# A nanobody against a DUF4224 domain-containing protein

A methionine on one helix of the target, a DUF4224 domain-containing protein, marks the site examined here. Its flexible, oily side chain lay among leucine and isoleucine residues, with charged groups around the rim. All structures were computed, and every change in binding reflects a model's assessment of the interface rather than a measurement.

Target sequence: MNFTITEAEVIRLTGYSRQQLRRLRQGFAQNKGGKEYVADPVLRQGIDWQRYGRAVLYNDCVIGLLMIRKDGA

Starting nanobody: QVQLQESGGGLVQAGGSLRLSCAASGRTSSTAFMGWFRQAPGKEREFVAAILWSDGKTYDADSVKGRFAISRDNAKNTVYLQMNSLKPEDTAVYYCAALGIRKYYGSRVRITYWGQGTQVTVSS

This is the structural model for those sequences.
């Protein structure tokens, strides 16, 4: 797996925000009004993205995956 | 609305080459990417290649790197996929896709348009 696309480039190409990408990598959980809202990660570490020190790099396939994903922004 | 029409599919021998075309019609100043996906029988649709319309930068799936090349012709609003060194495992229906990004209430909205597909069959 090659991880060569920077997060800034993914944002520029797809229109996703840094926070949206983080949620796609990590999932999230939050509690609003006594109800828990949970989302599982969409992107798989070691396949779609990888961390290199402080940087996150993406595989080219992420461009395709985000092209076909329905609006969730 | 963007309409996409693929052409150039067919039967080819392993080791051969084929060039797919995707003509886009409709206005598309908001179209950021065009690209190709493929779907083999019994498999999920997978990414093949994409090209950024603004600067021509390309992105390729690992499985096709060095064998396939995506390109464009701005004057014809057409994207091409040059497929070289074809293998039987490249057999699939190839779909053209376009990603549009529009501003909506200060947010960005993504809309993906699809062609109907063209069959590529690689015989051994």
């Amino acid at each position: 797996m090659n991880f060569t696309i920077t997060e800034a480039e993914v944002i520029r190409l797809t229109g996703y925000s840094r926070q949206q990408l983080r949620r796609l990598r990590q999932g999230f959980a939050q509690n609003k009004g006594g109800k828990e809202y949970v989302a599982d990660p969409v992107l798989r570490q070691g396949i779609d993205w990888q961390r290199y020190g402080r940087a996150v790099l993406y595989n080219d396939c992420v461009i395709g995956l985000l092209m076909i994903r329905k609006d969730g922004a | 609305q963007v309409q996409l029409q693929e052409s150039g599919g067919g039967l080819v021998q392993a080791g051969g080459s084929l060039r797919l075309s995707c003509a886009a019609s409709g206005r598309t100043s908001s179209t950021a990417f065009m690209g190709w996906f493929r779907q083999a029988p019994g498999k999920e649709r997978e990414f093949v290649a994409a090209i950024l319309w603004s600067d021509g930068k390309t992105y390729d799936a690992d499985s096709v790197k060095g064998r396939f090349a995506i390109s464009r012709d701005n004057a014809k609003n057409t994207v091409y996929l040059q497929m070289n060194s074809l293998k039987p495992e490249d057999t699939a229906v190839y779909y053209c896709a376009a990603l549009g990004i529009r501003k909506y209430y200060g947010s960005r909205v993504r809309i993906t348009y699809w062609g109907q597909g063209t069959q590529v069959t690689v015989s051994s």

Residues are numbered sequentially along each chain, not by an antibody scheme. The methionine is the target's M67. Each step altered the incumbent, the best design up to that point.

## 1. L99→A

The binder's L99, in CDR3, rested against the target's M67. The design carrying L99→A was predicted to match the incumbent, and the change was not kept. Alanine only grazed M67, which suggests that the leucine's contact was dispensable, perhaps because the binder's F33 and F37 also covered the methionine.

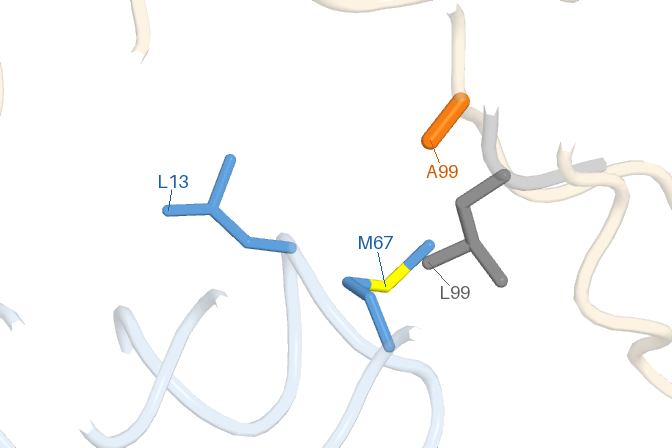
L99→A near the target's L13 and M67, with the old side chain gray, the new one orange and target residues blue. Only one of the repeated predictions is pictured each time, with dashes for its possible hydrogen bonds; the discussion ignores those that don't recur across predictions.

## 2. T112→F

In CDR3, the binder's T112 made a hydrogen bond to the backbone of the target's M67. T112→F greatly weakened predicted binding and was dropped. The variant could not be placed reliably on the target. Phenylalanine has no hydroxyl to make that bond, and its ring may have been too large for a position so near the target's main chain.

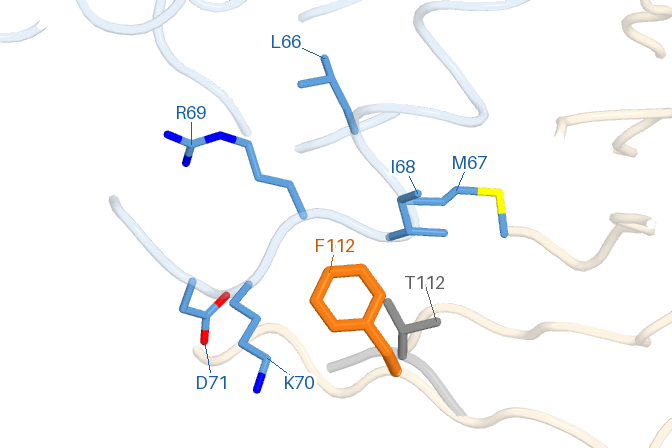
T112→F laid onto the earlier design's pose, beside the target's L66, M67, I68 and R69.

## 3. R110→M

The binder's R110, also in CDR3, lay against the target's Y16, hydrogen-bonded to it and formed a salt bridge with D71. With R110→M, the modelled interaction was severely undermined, so the arginine stayed. No dependable pose emerged. Methionine keeps a long, flexible chain but has neither charge nor hydrogen-bond donors, so the polar tip of arginine was probably what mattered.

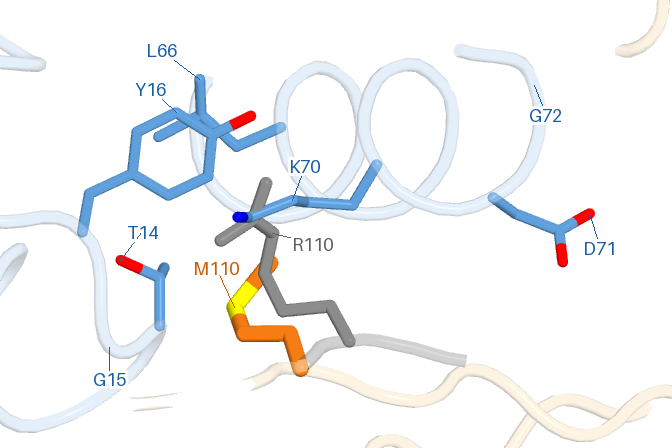
R110→M near the target's T14, Y16, L66 and D71.

## 4. L99→I, R110→Y and T112→P

These CDR3 changes replaced the leucine on the target's M67, the arginine at its Y16 and D71, and the threonine bonded to its backbone. The variant was predicted to fall far short of the incumbent and was discarded. Its position on the target was uncertain. No change can be singled out, although both R110 and T112 had already proved sensitive, and proline both removes a hydroxyl and constrains the main chain.

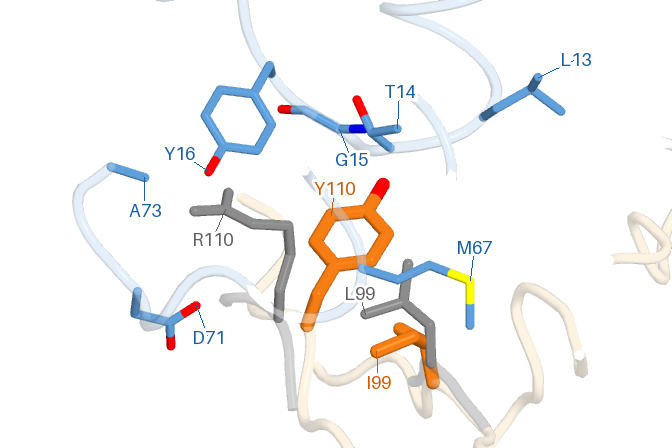
R110→Y and L99→I laid onto the earlier design's pose, near the target's L13, Y16, M67 and D71.

## 5. L52→S

The binder's L52, in CDR2, made a hydrophobic contact with the target's L13. L52→S improved predicted binding, and the variant became the incumbent. Serine hardly reached L13, so the contacts do not explain the gain. A small polar residue may have let CDR2 settle more comfortably, while the binder's F33 and Y59 were available to cover L13.

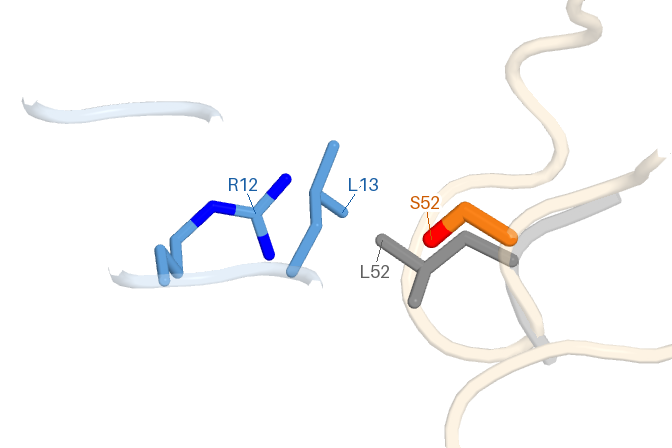
L52→S beside the target's R12 and L13.

## 6. F33→Y

In CDR1, the binder's F33 sat among the target's L13, I63 and M67. F33→Y undermined the computed interaction and was not carried forward. Tyrosine kept those neighbours and added a hydrogen bond to the backbone of the target's I63. That bond may not have repaid the cost of pushing a hydroxyl, and extra length, into a close hydrophobic pocket.

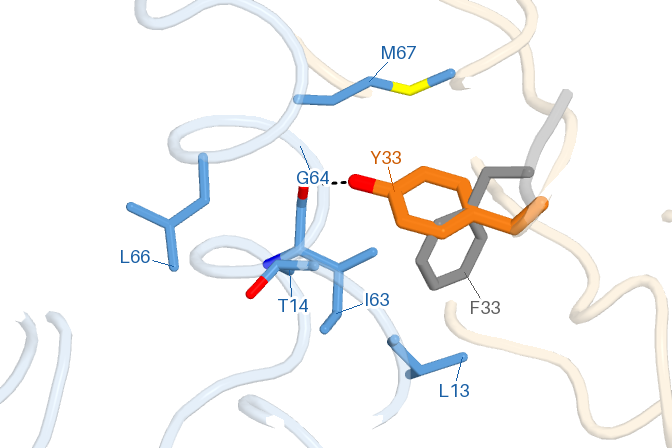
F33→Y among the target's L13, I63, G64 and M67.

## 7. G35→L, L99→M and R110→Y

The binder's G35, in CDR1, just brushed the target's M67, which L99 contacted more fully. In this incumbent, R110 lay on the target's Y16 and hydrogen-bonded to the backbone of T14, L66 and R69. The design carrying all three changes was predicted to bind far less well and was set aside. It had no trustworthy pose. Losing the arginine could have been enough, given step 3, but added bulk at position 35 may also have contributed.

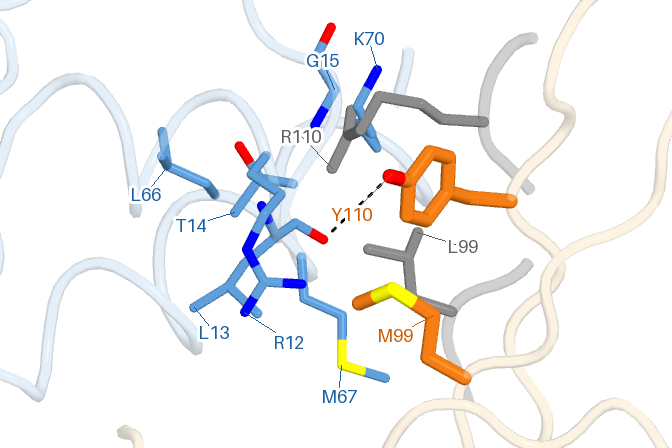
R110→Y and L99→M near the target's L13, T14, L66 and M67.

## 8. S52→L, A97→V and R110→D

The binder's S52 was in marginal contact with the target's L13, as A97 in CDR3 was with M67, while R110 bonded to the target's backbone. Together, the changes sharply weakened predicted binding, and none was kept. The model found no convincing placement. Aspartate is short and negative, a likely mismatch for backbone carbonyls and the target's nearby D71. The step also undid the favorable serine, however, and the valine's effect was not isolated.

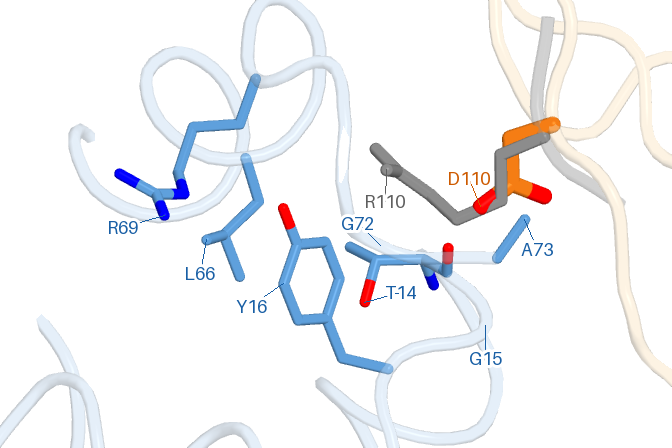
R110→D laid onto the earlier design's pose, near the target's T14, Y16, L66 and R69.

## 9. K103→R

The binder's K103, in CDR3, had no lasting contact with the target. After K103→R, the modelled interaction was essentially undisturbed, and the incumbent stood. Arginine found no steady partner either, as might be expected when one positive side chain replaces another away from the interface.

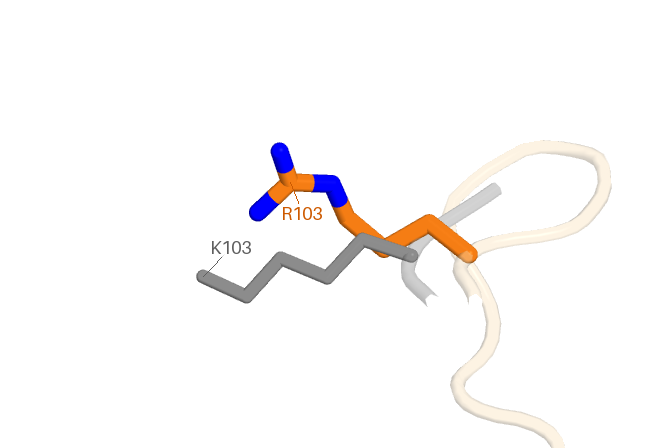
K103→R, with no target residue close enough to be drawn.

## 10. A32→T, R102→H and R108→K

The binder's A32, in CDR1, only skimmed the target's L13. In CDR3, R102 had no consistent partner, and R108 leaned on the target's G15. The design carrying these changes was predicted to outperform the incumbent, and all three were carried forward.

T32 now pressed against the target's L13 and hydrogen-bonded to its backbone. H102 remained unengaged, and K108 barely reached G15. Elsewhere, the binder's L99 gained contact with the target's T14, and T112 with M67. Threonine is a plausible source of the gain, since it offers both a hydroxyl and a methyl group in little space, but it was never tested alone.

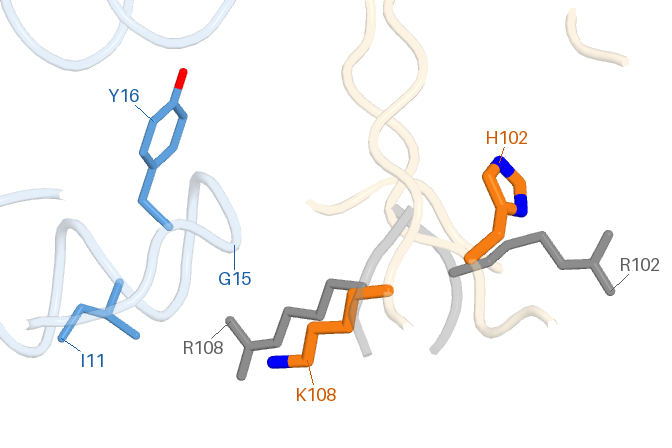
R108→K and R102→H, with the target's I11, G15 and Y16.

## 11. F33→T, Y59→W and L99→V

The binder's F33 filled the space among the target's L13, I63 and M67, and L99 touched T14 and M67. The binder's Y59, in CDR2, lay across the target's I5, L13, D60 and I63 and hydrogen-bonded to E9. The combination weakened predicted binding and was dropped.

T33 bonded to the backbone of L13 and still touched M67, but gave up the nonpolar contacts with L13 and I63. W59 kept the tyrosine's neighbours without the bond to E9, while V99 kept those of the leucine. The binder's R45 reached the target's I68, its I101 shifted from T14 to G15, and its D62 and A97 lost hold of N59 and M67, respectively. An underfilled pocket and the missing bond to E9 are both plausible causes, and this step could not separate them.

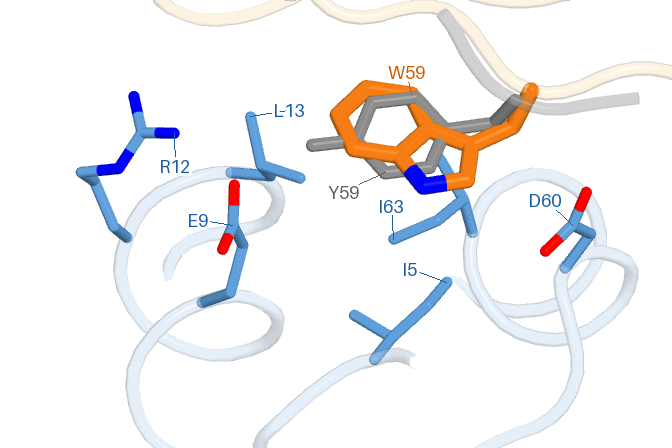
Y59→W beside the target's I5, E9, L13, D60 and I63.

## 12. L99→W

The binder's L99 spanned the target's T14 and M67. With L99→W, the computed interaction was undermined, and leucine was retained. Tryptophan touched M67 and hydrogen-bonded to the backbone of L13, but the binder's T32 lost both its bond and its side-chain contact there. The binder's F33 left the target's I63 for R12, while F47 gained the target's D60 and I63. Since alanine had been tolerated, the likely problem was a large ring displacing its neighbours.

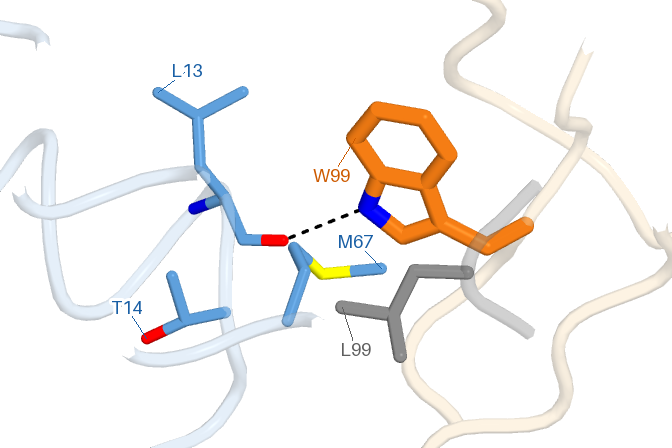
L99→W near the target's L13, T14 and M67.

## 13. Y59→G

The binder's Y59 covered the target's I5, L13, D60 and I63, with a hydrogen bond to E9. The design carrying Y59→G was predicted to trail the incumbent by a wide margin and was discarded. No reliable complex was obtained. Glycine removes both ring and hydroxyl, which probably stripped this edge of the interface of an anchor.

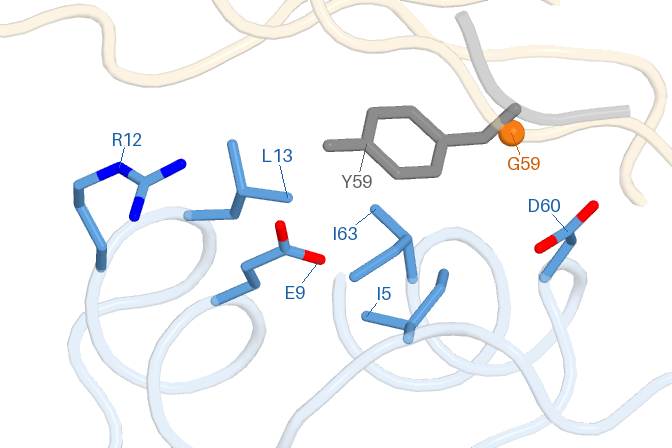
Y59→G beside the target's I5, E9, L13, D60 and I63.

## 14. A98→W

In CDR3, the binder's A98 had only a glancing contact with the target's M67. A98→W weakened predicted binding and was not kept. Tryptophan made no persistent contact with the target. The binder's A97 lost M67, although R110 gained a hydrogen bond to the target's Y16. The ring may have disturbed the base of CDR3 without offering any binding surface in return.

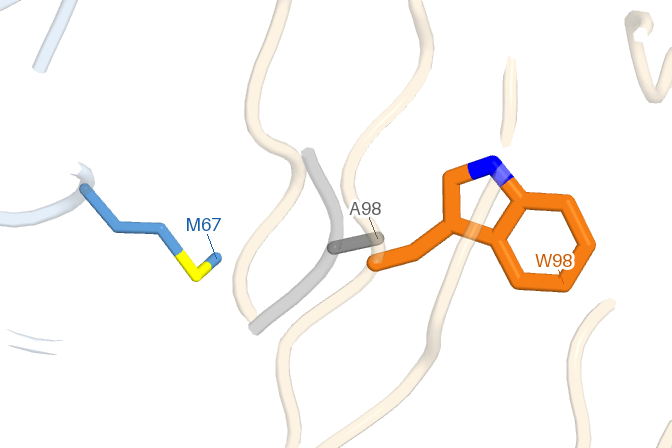
A98→W near the target's M67.

## 15. F33→L

The binder's F33 still nestled against the target's L13, I63 and M67. F33→L reinforced the modelled interaction, and the variant became the incumbent. Leucine reached the same residues. The binder's R110 gained a hydrogen bond to the target's Y16, and T112 moved its nonpolar contact from M67 to I68. The binder's D62 lost its bond to the target's N59, and A97 slipped off M67. Taken with the tyrosine result, this suggests that the pocket suited a compact, fully nonpolar side chain better than an aromatic ring.

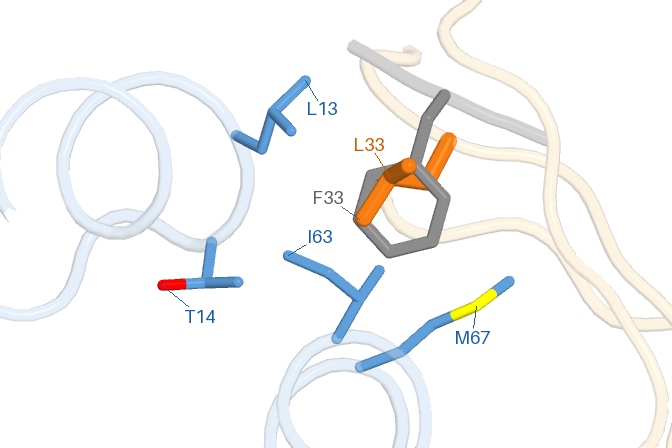
F33→L among the target's L13, T14, I63 and M67.

## 16. Y105→G

The binder's Y105, in CDR3, had no stable partner on the target. The design carrying Y105→G was predicted to bind about as well as the incumbent, which stayed in place. Glycine made no steady contact either. The same substitution had been very costly at position 59, probably because that tyrosine lay in the interface and this one did not.

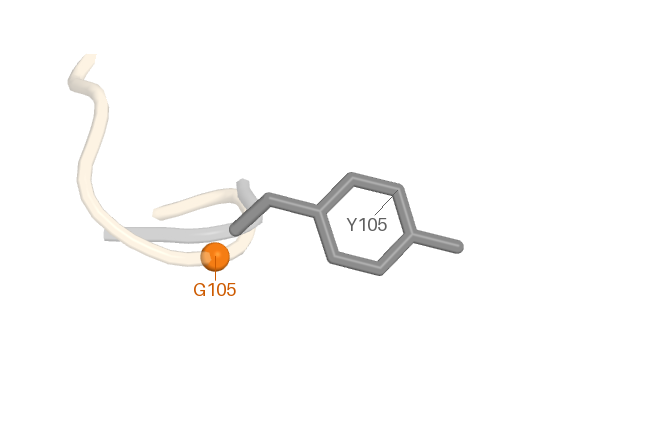
Y105→G, with no target residue near enough to be drawn.

## 17. G35→W

The binder's G35 sat just within reach of the target's M67. G35→W greatly weakened predicted binding and was dropped. Tryptophan did contact M67, and the binder's D62 regained its bond to the target's N59. However, the binder's T32 and L33 no longer rested on L13, and F37 lost the target's G64. The ring probably acted as a wedge, taking up room that the glycine had left for the target.

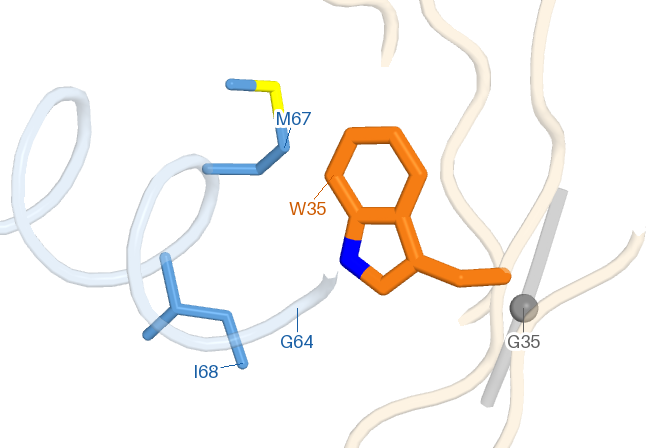
G35→W beside the target's G64, M67 and I68.

## What this target wants from a binder

The best design came from step 15 and carried A32→T, F33→L, L52→S, R102→H and R108→K. It had a confidently modelled interface and was predicted to bind far better than the starting nanobody.

Final nanobody: QVQLQESGGGLVQAGGSLRLSCAASGRTSSTTLMGWFRQAPGKEREFVAAISWSDGKTYDADSVKGRFAISRDNAKNTVYLQMNSLKPEDTAVYYCAALGIHKYYGSKVRITYWGQGTQVTVSS

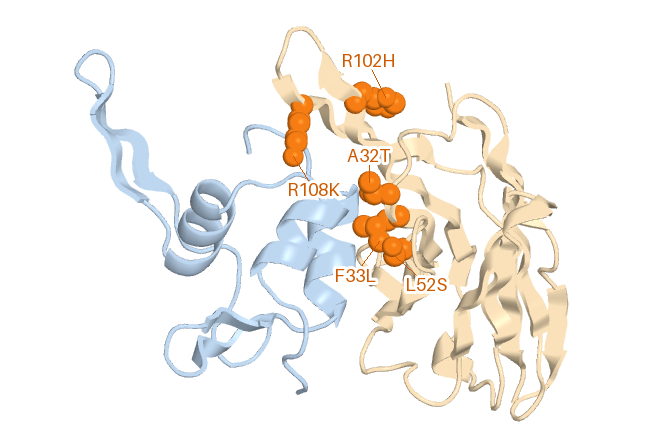
The whole final complex, with the target pale blue, the binder pale orange and side chains that differ from the start shown as orange spheres.

The predictions favored a snug nonpolar cover over the target's L13, I63, M67 and I68. At binder position 33, leucine did better than phenylalanine, and tyrosine did worse. The framework residues F37, F47 and W114 extended that cover along the target's helix from C61 to I68, though they were never varied.

Around this core, the predictions favored keeping three binder residues: R110 for the target's Y16, D71 and neighbouring backbone, T112 for the backbone of M67, and Y59 for E9 and the adjacent hydrophobic surface. Every variant that replaced one of them fared worse. Serine was preferred to leucine at position 52, and threonine at 32 belonged to a favorable combination. The final model also had untested polar contacts at the rim: the binder's S54 and D55 with the target's R12, K57 with E9, and both D60 and K65 with the target's D60.

The predictions argued against bulk near M67, where tryptophan at binder position 35, 98 or 99 and phenylalanine at 112 all did harm. They also showed that a new hydrogen bond need not help, particularly if it came at the expense of fit. Binder positions 103 and 105 made no steady contact and tolerated the changes tried, with no predicted gain.